The target, an Lrp family DNA-binding transcriptional regulator from Pseudochrobactrum: MKPVFLQIQCKPGTTYDVAKTLYEREIASELYSTSGEYDLLAKIYIQEGDDIGKFINDNVHDIPHIIRSLTTLTFKAF

The starting antibody Fv: VH: QVQLVQSGAEVKKPGASVKVSCKASGYTFTKGSIHWVRQAPGQGLEWMGRIYPYIGNRKYAPRLQDRVTMTRDTSTSTVYMELSSLRSEDTAVYYCARGLSSREGYWGQGTTVTVSS VL: DVVMTQSPLSLPVTLGQPASISCKSSQSLVFMDRGNALNWFQQRPGQSPRRLIYWASDRSSGVPDRFSGSGSGTDFTLKISRVEAEDVGVYYCMQHLQSPFTFGQGTRLEIK

In silico complex, binder last:
Amino acid sequence: MKPVFLQIQCKPGTTYDVAKTLYEREIASELYSTSGEYDLLAKIYIQEGDDIGKFINDNVHDIPHIIRSLTTLTFKAF
Amino acid sequence: QVQLVQSGAEVKKPGASVKVSCKASGYTFTKGSIHWVRQAPGQGLEWMGRIYPYIGNRKYAPRLQDRVTMTRDTSTSTVYMELSSLRSEDTAVYYCARGLSSREGYWGQGTTVTVSS
Amino acid sequence: DVVMTQSPLSLPVTLGQPASISCKSSQSLVFMDRGNALNWFQQRPGQSPRRLIYWASDRSSGVPDRFSGSGSGTDFTLKISRVEAEDVGVYYCMQHLQSPFTFGQGTRLEIK
Repeated sequence: MKPVFLQIQCKPGTTYDVAKTLYEREIASELYSTSGEYDLLAKIYIQEGDDIGKFINDNVHDIPHIIRSLTTLTFKAF
Repeated sequence: QVQLVQSGAEVKKPGASVKVSCKASGYTFTKGSIHWVRQAPGQGLEWMGRIYPYIGNRKYAPRLQDRVTMTRDTSTSTVYMELSSLRSEDTAVYYCARGLSSREGYWGQGTTVTVSS
Repeated sequence: DVVMTQSPLSLPVTLGQPASISCKSSQSLVFMDRGNALNWFQQRPGQSPRRLIYWASDRSSGVPDRFSGSGSGTDFTLKISRVEAEDVGVYYCMQHLQSPFTFGQGTRLEIK
């Protein structure tokens, strides 16, 4: 399994509610609040053969108040 | 309607293994963790670990991590908990539960495992 | 491991009277500066547990409003405003902020 990193931008005042929903789904191994253009950073392990776009769409993008997300794939840990 | 249906009672000898099943229905099986919690006779609840069926991620209680294995079969919407090297103190009712850390909370009916010589 | 300590362990109550159960954690249960990762469960005699309260104060669907949860950080309370006969059972608090998830010892509520 390889990690992907997901940055999530939330509607103003909703970051806690989005984070709580992600927490309850237990799909992120790590979850952080962040500064800058995005509000949350999630580390998610996905099997290499999985459709990453479908997984994110099915398990993350149905959460209310997400404006946008950015998925960063990884190739190798050093 | 969400249901978690567990396999039947088991009697085992010390040193053996037991594998308990938990079949889920009434929701998308791959979209929720299944936890295992046990309760020795007359005692409280002990969290054993969890599995997230979509990706197979597992997290075990450190006390049990050397003896517990959790697996899933997505084709039958079933999770399994296997406990090896059984001891008399492993005598308990074993529960599967969905969503211990969420607003969605359902428990199986429990599976009694008795370890005796 | 986060240690969860309940008091009292045995709680005899007269029908119609209030009941209060304390749960203390060895570490803060605050999630993202305002949520509390603390649930309450009820186990009636011979039954599986069921969740009453999640996130310290939110009632599960189908749970009567005579049940309420409160507290934050390390100190939490479950209250029953008027105890009814069907409330007999054992009540557990559970923290879910850190692995392993840990339960309090349980509080046995009885009608006296």

Binder residues carry H: or L: for the heavy or light chain and are numbered sequentially along each. Unprefixed residues are the target's. Nothing was measured in the lab: every structure and effect was a computational prediction.

The site had three parts. The light chain covered a helix bearing Tyr16, Ala19, Lys20 and Tyr23. The heavy chain made polar contacts with the acidic Glu24 and Glu26, and its CDR-H2 loop reached a largely hydrophobic patch around Met1, Ile27, Tyr45, Ile46 and Phe55. The template, meaning the best design so far, was initially the starting Fv.

## Trial 1

The predicted affinity of H:S33A + H:Y52F + H:R103K + L:R34E stayed near the template's. Removing two hydroxyls traded hydrogen bonds to Glu26 and Asn59 for packing, H:Lys103 lost the Glu24 salt bridge, and L:Glu34 still lay against Tyr16. Those polar bonds seemed dispensable in this combination.

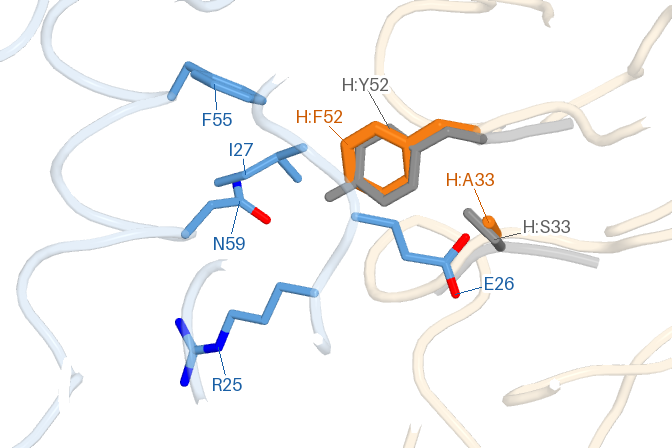
H:Y52F and H:S33A are shown with old side chains gray, new ones orange, and target residues including Glu26, Ile27 and Asn59 blue. The close-ups each come from a single predicted structure, whose polar contacts are dashed; some don't hold up in repeat predictions, and the text doesn't count them.

## Trial 2

For L:F31V + L:R34W + L:H96E, the predicted call was reduced binding. L:Phe31 had spanned Tyr16, Ala19, Lys20 and Tyr23, whereas valine made no stable contact, although L:Trp34 covered part of that surface. L:Glu96 sat near Glu26, suggesting charge repulsion, and the binder shifted.

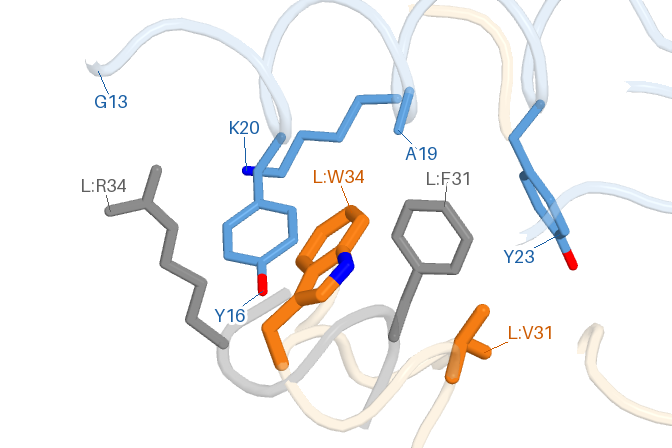
L:F31V and L:R34W with Tyr16, Ala19, Lys20 and Tyr23.

## Trial 3

With L:F31Y + L:W55Y + L:L97M, predicted binding ranked below the template. L:Tyr31 only grazed Tyr16, and L:Tyr55 kept the Glu24 hydrogen bond but lost tryptophan's packing against Tyr23. L:Met97 remained peripheral. Poorer coverage of the helix was the likely cost.

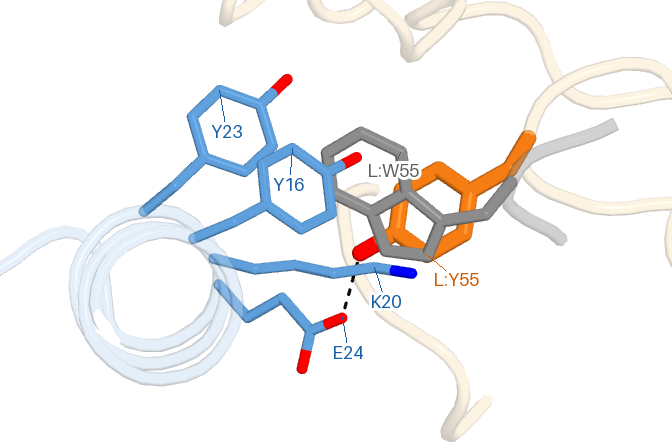
L:W55Y with Lys20, Tyr23 and Glu24.

## Trial 4

Given H:I55Y + H:R103K + L:F31E, the variant was expected to fall far short of the template. It could not be placed reliably, leaving no contacts to interpret. Putting a carboxylate where a phenyl ring had covered the helix was one plausible cause.

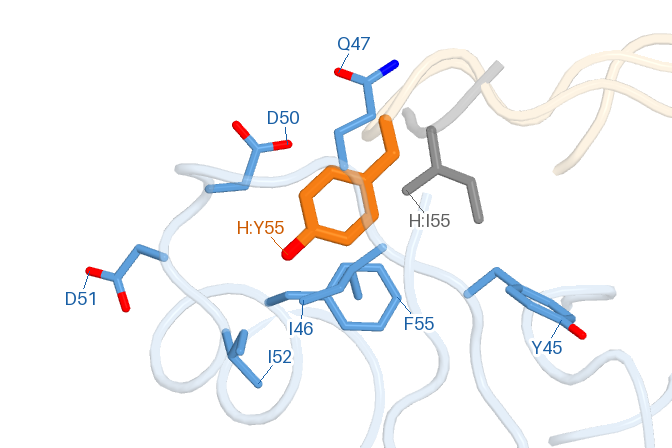
H:I55Y with Tyr45, Ile46, Gln47 and Phe55.

## Trial 5

The predicted affinity of L:F31G + L:H96D declined from the template's. Glycine gave up the ring's packing, while L:Asp96 left Tyr23 for a salt bridge with Lys20. The binder shifted and L:Trp55 also lost Tyr23, which the new contacts apparently could not offset.

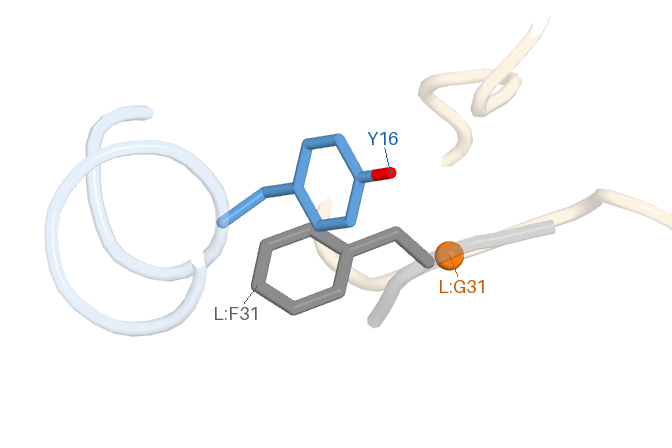
L:F31G with Tyr16, the old binder overlaid on the new pose.

## Trial 6

For H:R50K + H:Y52M + H:S102K + L:F31Y, the predicted call was essentially unchanged binding. L:Tyr31 retained only Tyr23, H:Met52 exchanged Ile27 and Asn59 for Glu26, and H:Lys102 stayed against Glu24. A salt bridge from H:Lys50 to Glu26 and new hydrogen bonds from H:Tyr54 to Gln47 and Asp50 may have balanced the losses.

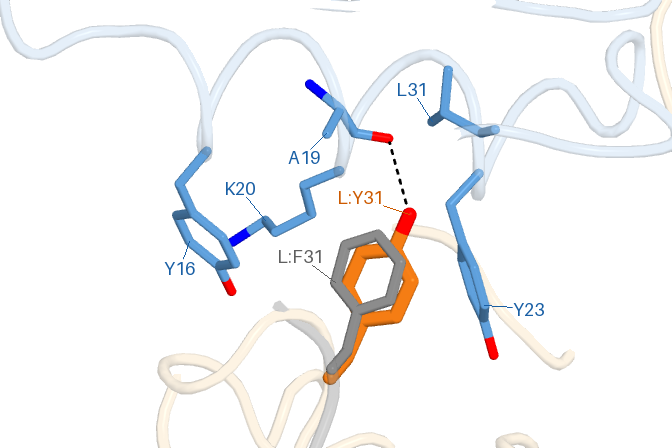
L:F31Y with Tyr16, Ala19, Lys20 and Tyr23.

## Trial 7

With H:N57L + L:R34E, modelled binding ranked alongside the template. H:Leu57 only brushed Tyr45, and L:Glu34 packed against Tyr16 as arginine had, suggesting that this contact did not need a positive charge.

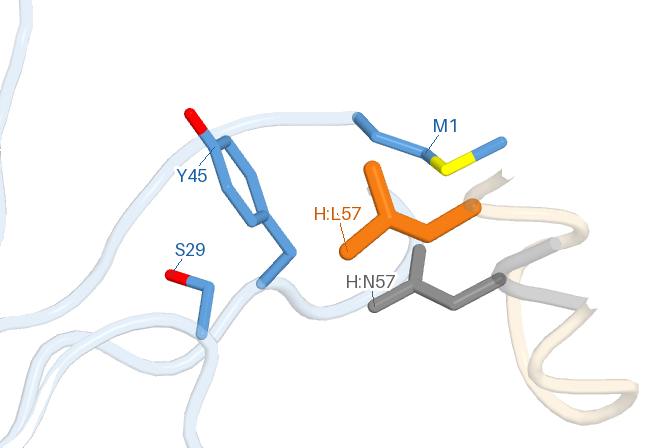
H:N57L with Met1, Ser29 and Tyr45.

## Trial 8

Given H:Y52F + H:Y54F + H:I55S, the variant was expected to surpass the template in binding. H:Phe52 gave up the Asn59 hydrogen bond and lay across Glu26, Ile27 and Ala28. H:Phe54 reached Ile46 and Asp50 as well as Phe55. H:Ser55 left Met1 and Phe55 for Tyr45 and Ile46, adding a backbone hydrogen bond with Gln47.

The smaller serine may have let the loop settle closer, with less polar rings suiting the hydrophobic patch, though no mutation was isolated. This became the template.

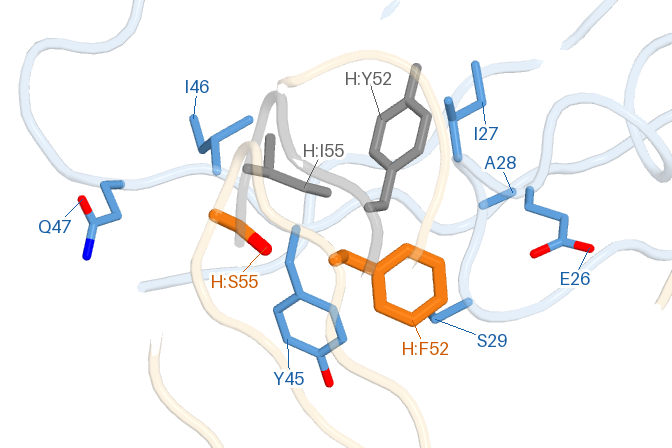
H:I55S and H:Y52F with Glu26, Ile27, Ala28, Tyr45, Ile46 and Gln47.

## Trial 9

The predicted affinity of H:N57L + H:L100F improved on the template's. H:Leu57 kept asparagine's contacts with Met1 and Tyr45, and H:Phe100 kept the backbone hydrogen bond with Glu26, so the contacts did not explain the gain. Leucine may have suited those nonpolar neighbours now that it sat closer than in trial 7. Both mutations were carried forward.

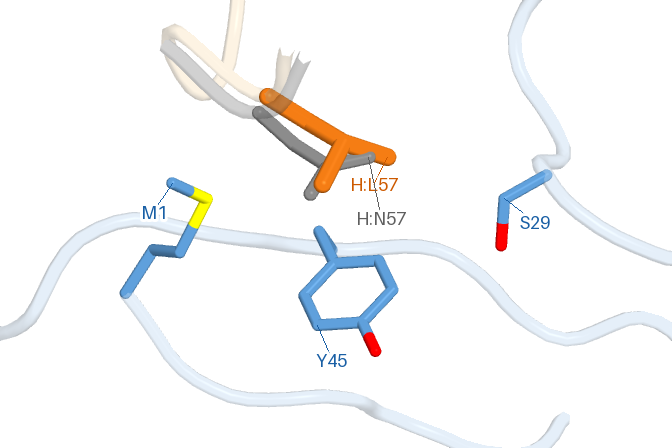
H:N57L with Met1, Ser29 and Tyr45.

## Trial 10

For H:G32Y + H:G99K + L:F31Y + L:W55Y, the predicted call was greatly reduced binding, and no dependable complex emerged. Both glycines had lain near Glu26, where large side chains might not fit. The light-chain pair had also appeared in the losing trial 3.

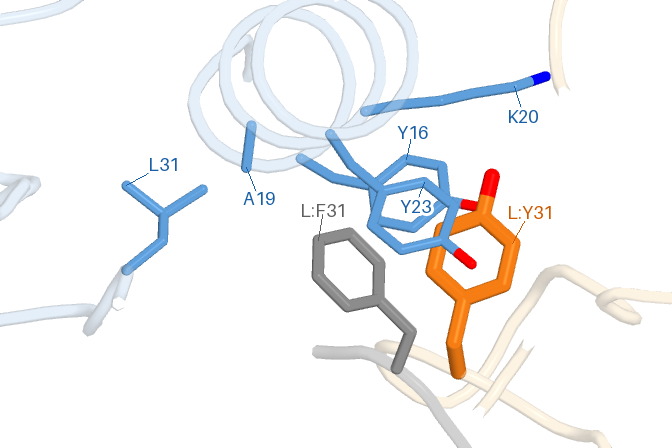
L:F31Y with Tyr16, Ala19, Lys20 and Tyr23.

## Trial 11

With H:G32S + H:F100I + L:F31L + L:G35A, predicted binding ranked far below the template. L:Leu31 held only Tyr23, while H:Ile100 and L:Ala35 lost backbone hydrogen bonds with Glu26 and Tyr16, respectively. H:Ser32 stayed marginal. Loosening both chains at once may explain the size of the drop.

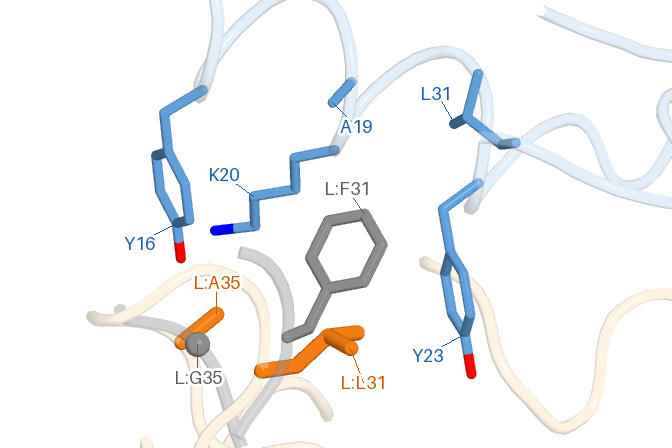
L:F31L and L:G35A with Tyr16, Ala19, Lys20 and Tyr23.

## Trial 12

Given L:M32F + L:S60A, the variant was expected to roughly equal the template. L:Phe32 kept Tyr16 and swapped Ala19 and Leu40 for Thr15 and Ser33, apparently an even trade. Neither residue at L:60 engaged the target, and the template stayed as it was.

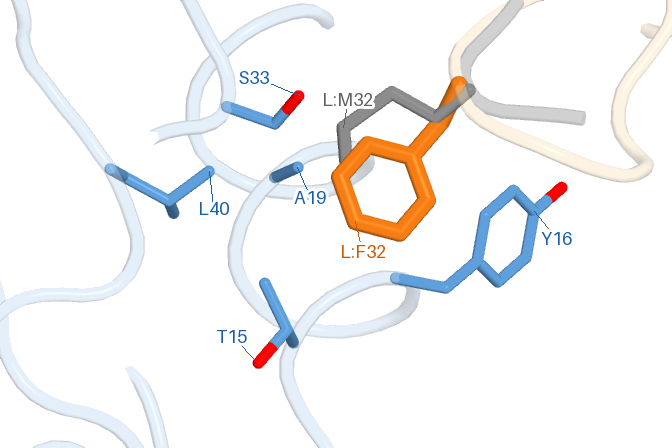
L:M32F with Thr15, Tyr16, Ala19, Ser33 and Leu40.

## Trial 13

The predicted affinity of H:F52I + H:P53V + L:M32F + L:S99L rose above the template's. L:Phe32 repeated its trial 12 contacts, H:Ile52 narrowed its packing to Ile27, and H:Val53 and L:Leu99 made no lasting contact. Nearby, H:Ser33 moved its hydrogen bond to the Glu26 backbone, H:Lys31 bonded to the Asp58 backbone, and H:Arg50 lost a Glu26 salt bridge.

These exchanges did not clearly explain the gain, although replacing proline could have relaxed CDR-H2. All four mutations entered the template.

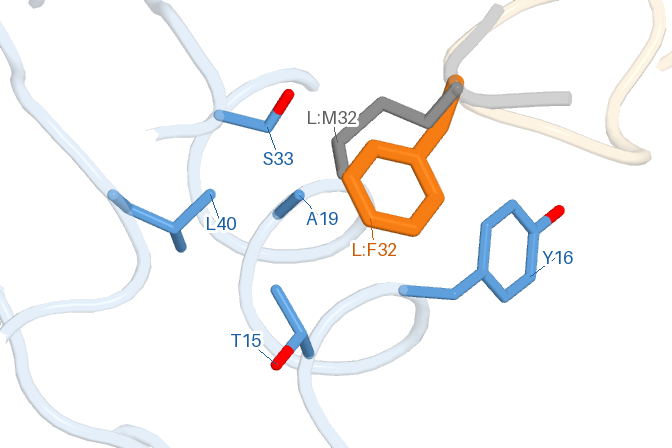
L:M32F with Thr15, Tyr16, Ala19, Ser33 and Leu40.

## Trial 14

For H:F54N + H:S55N, the predicted call was much weaker binding. H:Asn54 lost the ring's packing against Ile46, Asp50 and Phe55, while H:Asn55 bonded to the Tyr45 backbone instead of Gln47. Small polar amides probably covered this patch poorly, despite new hydrogen bonds elsewhere.

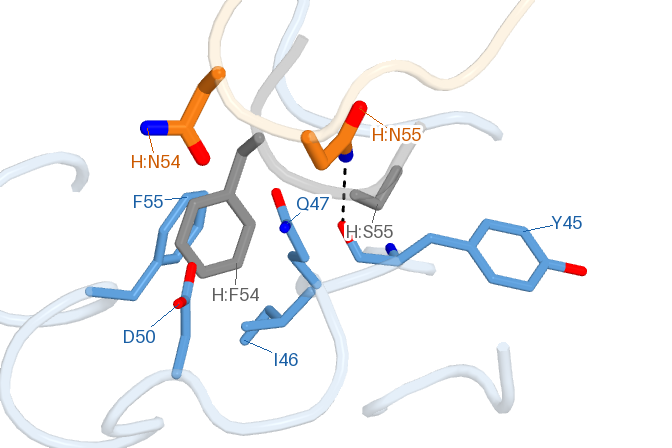
H:S55N and H:F54N with Tyr45, Ile46, Gln47, Asp50 and Phe55.

## Trial 15

With H:S102Y + L:G35A, modelled binding ranked below the template. H:Tyr102 touched Tyr23 and Glu26 in addition to Glu24, but H:Phe100 and H:Ser101 lost their backbone hydrogen bonds with Glu26. The bulky ring may have displaced CDR-H3. L:Ala35 lost only a glancing contact with Tyr16.

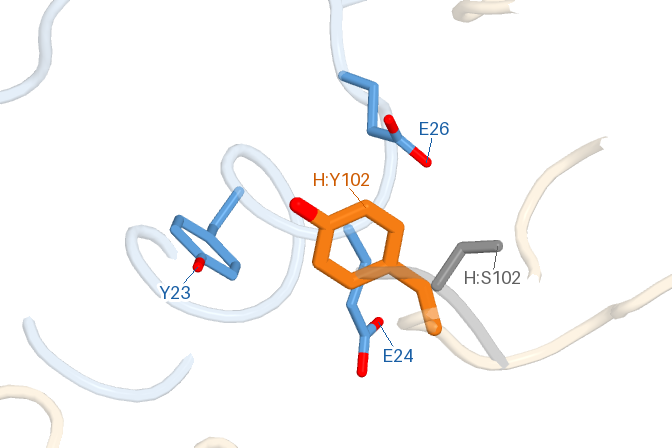
H:S102Y with Tyr23, Glu24 and Glu26.

## Trial 16

Given H:S33A + H:F54Y + H:S55I + H:F100G, the variant was expected to bind far less well than the template. Restoring H:Tyr54 and H:Ile55 gave up Ile46, Asp50 and the Gln47 hydrogen bond. H:Ala33, H:Gly100 and the neighbouring H:Ser101 all lost hydrogen bonds with Glu26, so both regions probably contributed.

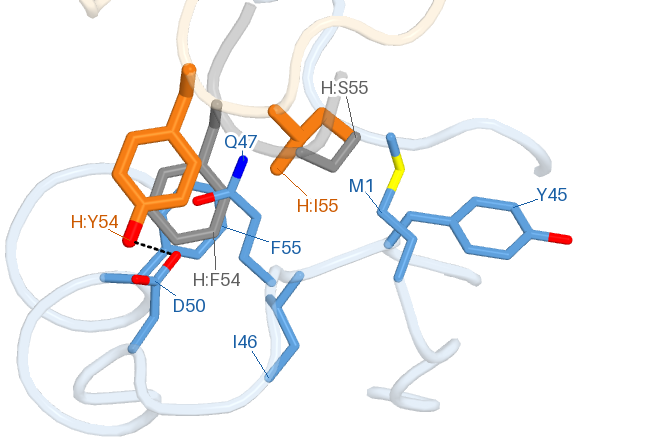
H:S55I and H:F54Y with Met1, Tyr45, Ile46, Gln47, Asp50 and Phe55.

## Trial 17

The predicted affinity of H:S33K + L:D33M + L:L97V fell far below the template's, with no trustworthy placement. L:Asp33 and L:Leu97 had been peripheral, whereas H:Ser33 had sat directly against Glu26. Lysine may have been too long there despite its complementary charge.

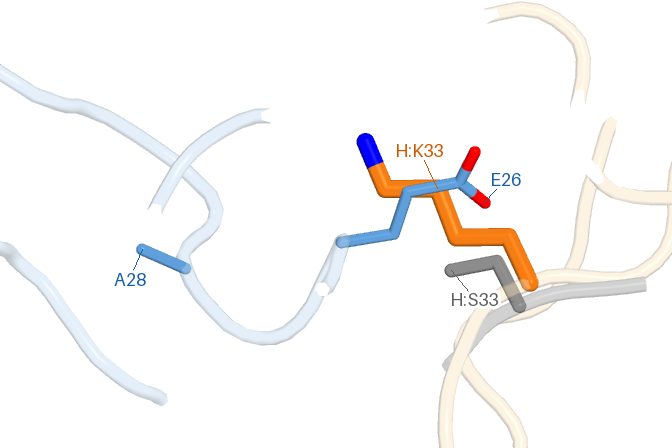
H:S33K with Glu26 and Ala28.

## The final design and its lessons

The best design came from trial 13 and was predicted to bind far better than the start: VH: QVQLVQSGAEVKKPGASVKVSCKASGYTFTKGSIHWVRQAPGQGLEWMGRIIVFSGLRKYAPRLQDRVTMTRDTSTSTVYMELSSLRSEDTAVYYCARGFSSREGYWGQGTTVTVSS VL: DVVMTQSPLSLPVTLGQPASISCKSSQSLVFFDRGNALNWFQQRPGQSPRRLIYWASDRSSGVPDRFSGSGSGTDFTLKISRVEAEDVGVYYCMQHLQLPFTFGQGTRLEIK

It carried H:Y52I + H:P53V + H:Y54F + H:I55S + H:N57L + H:L100F + L:M32F + L:S99L.

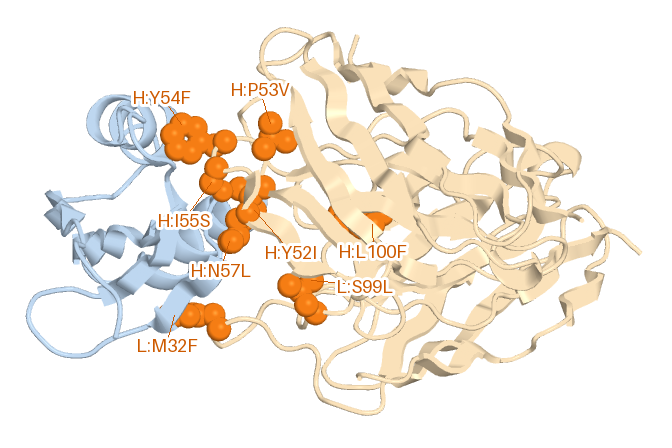
The final complex is shown with the target pale blue, the binder pale orange, and side chains that differ from the start as orange spheres.

On the helix from Tyr16 to Glu24, the predictions favored aromatic cover from L:Phe31, L:Trp55 and L:His96, with the latter two also supplying hydrogen bonds. Every variant replacing L:Phe31 lost ground except one with tyrosine, though all carried other mutations. L:32 accepted methionine or phenylalanine, and L:34 tolerated either charge.

Around Glu26, they favored a close hydrogen-bond network from a small H:Ser33, H:His35 and the backbone at H:100 and H:101. The final interface did not rely on salt bridges. On the hydrophobic patch, they favored phenylalanine at H:54 beside a small serine at H:55, flanked by nonpolar residues at H:52 and H:57.

The changes to avoid, inferred from combined mutations, were small or charged residues at L:31, acids at L:96, polar amides at H:54 and H:55, and added bulk near Glu26 at H:32, H:33, H:99 or H:102, although lysine was tolerated at H:102.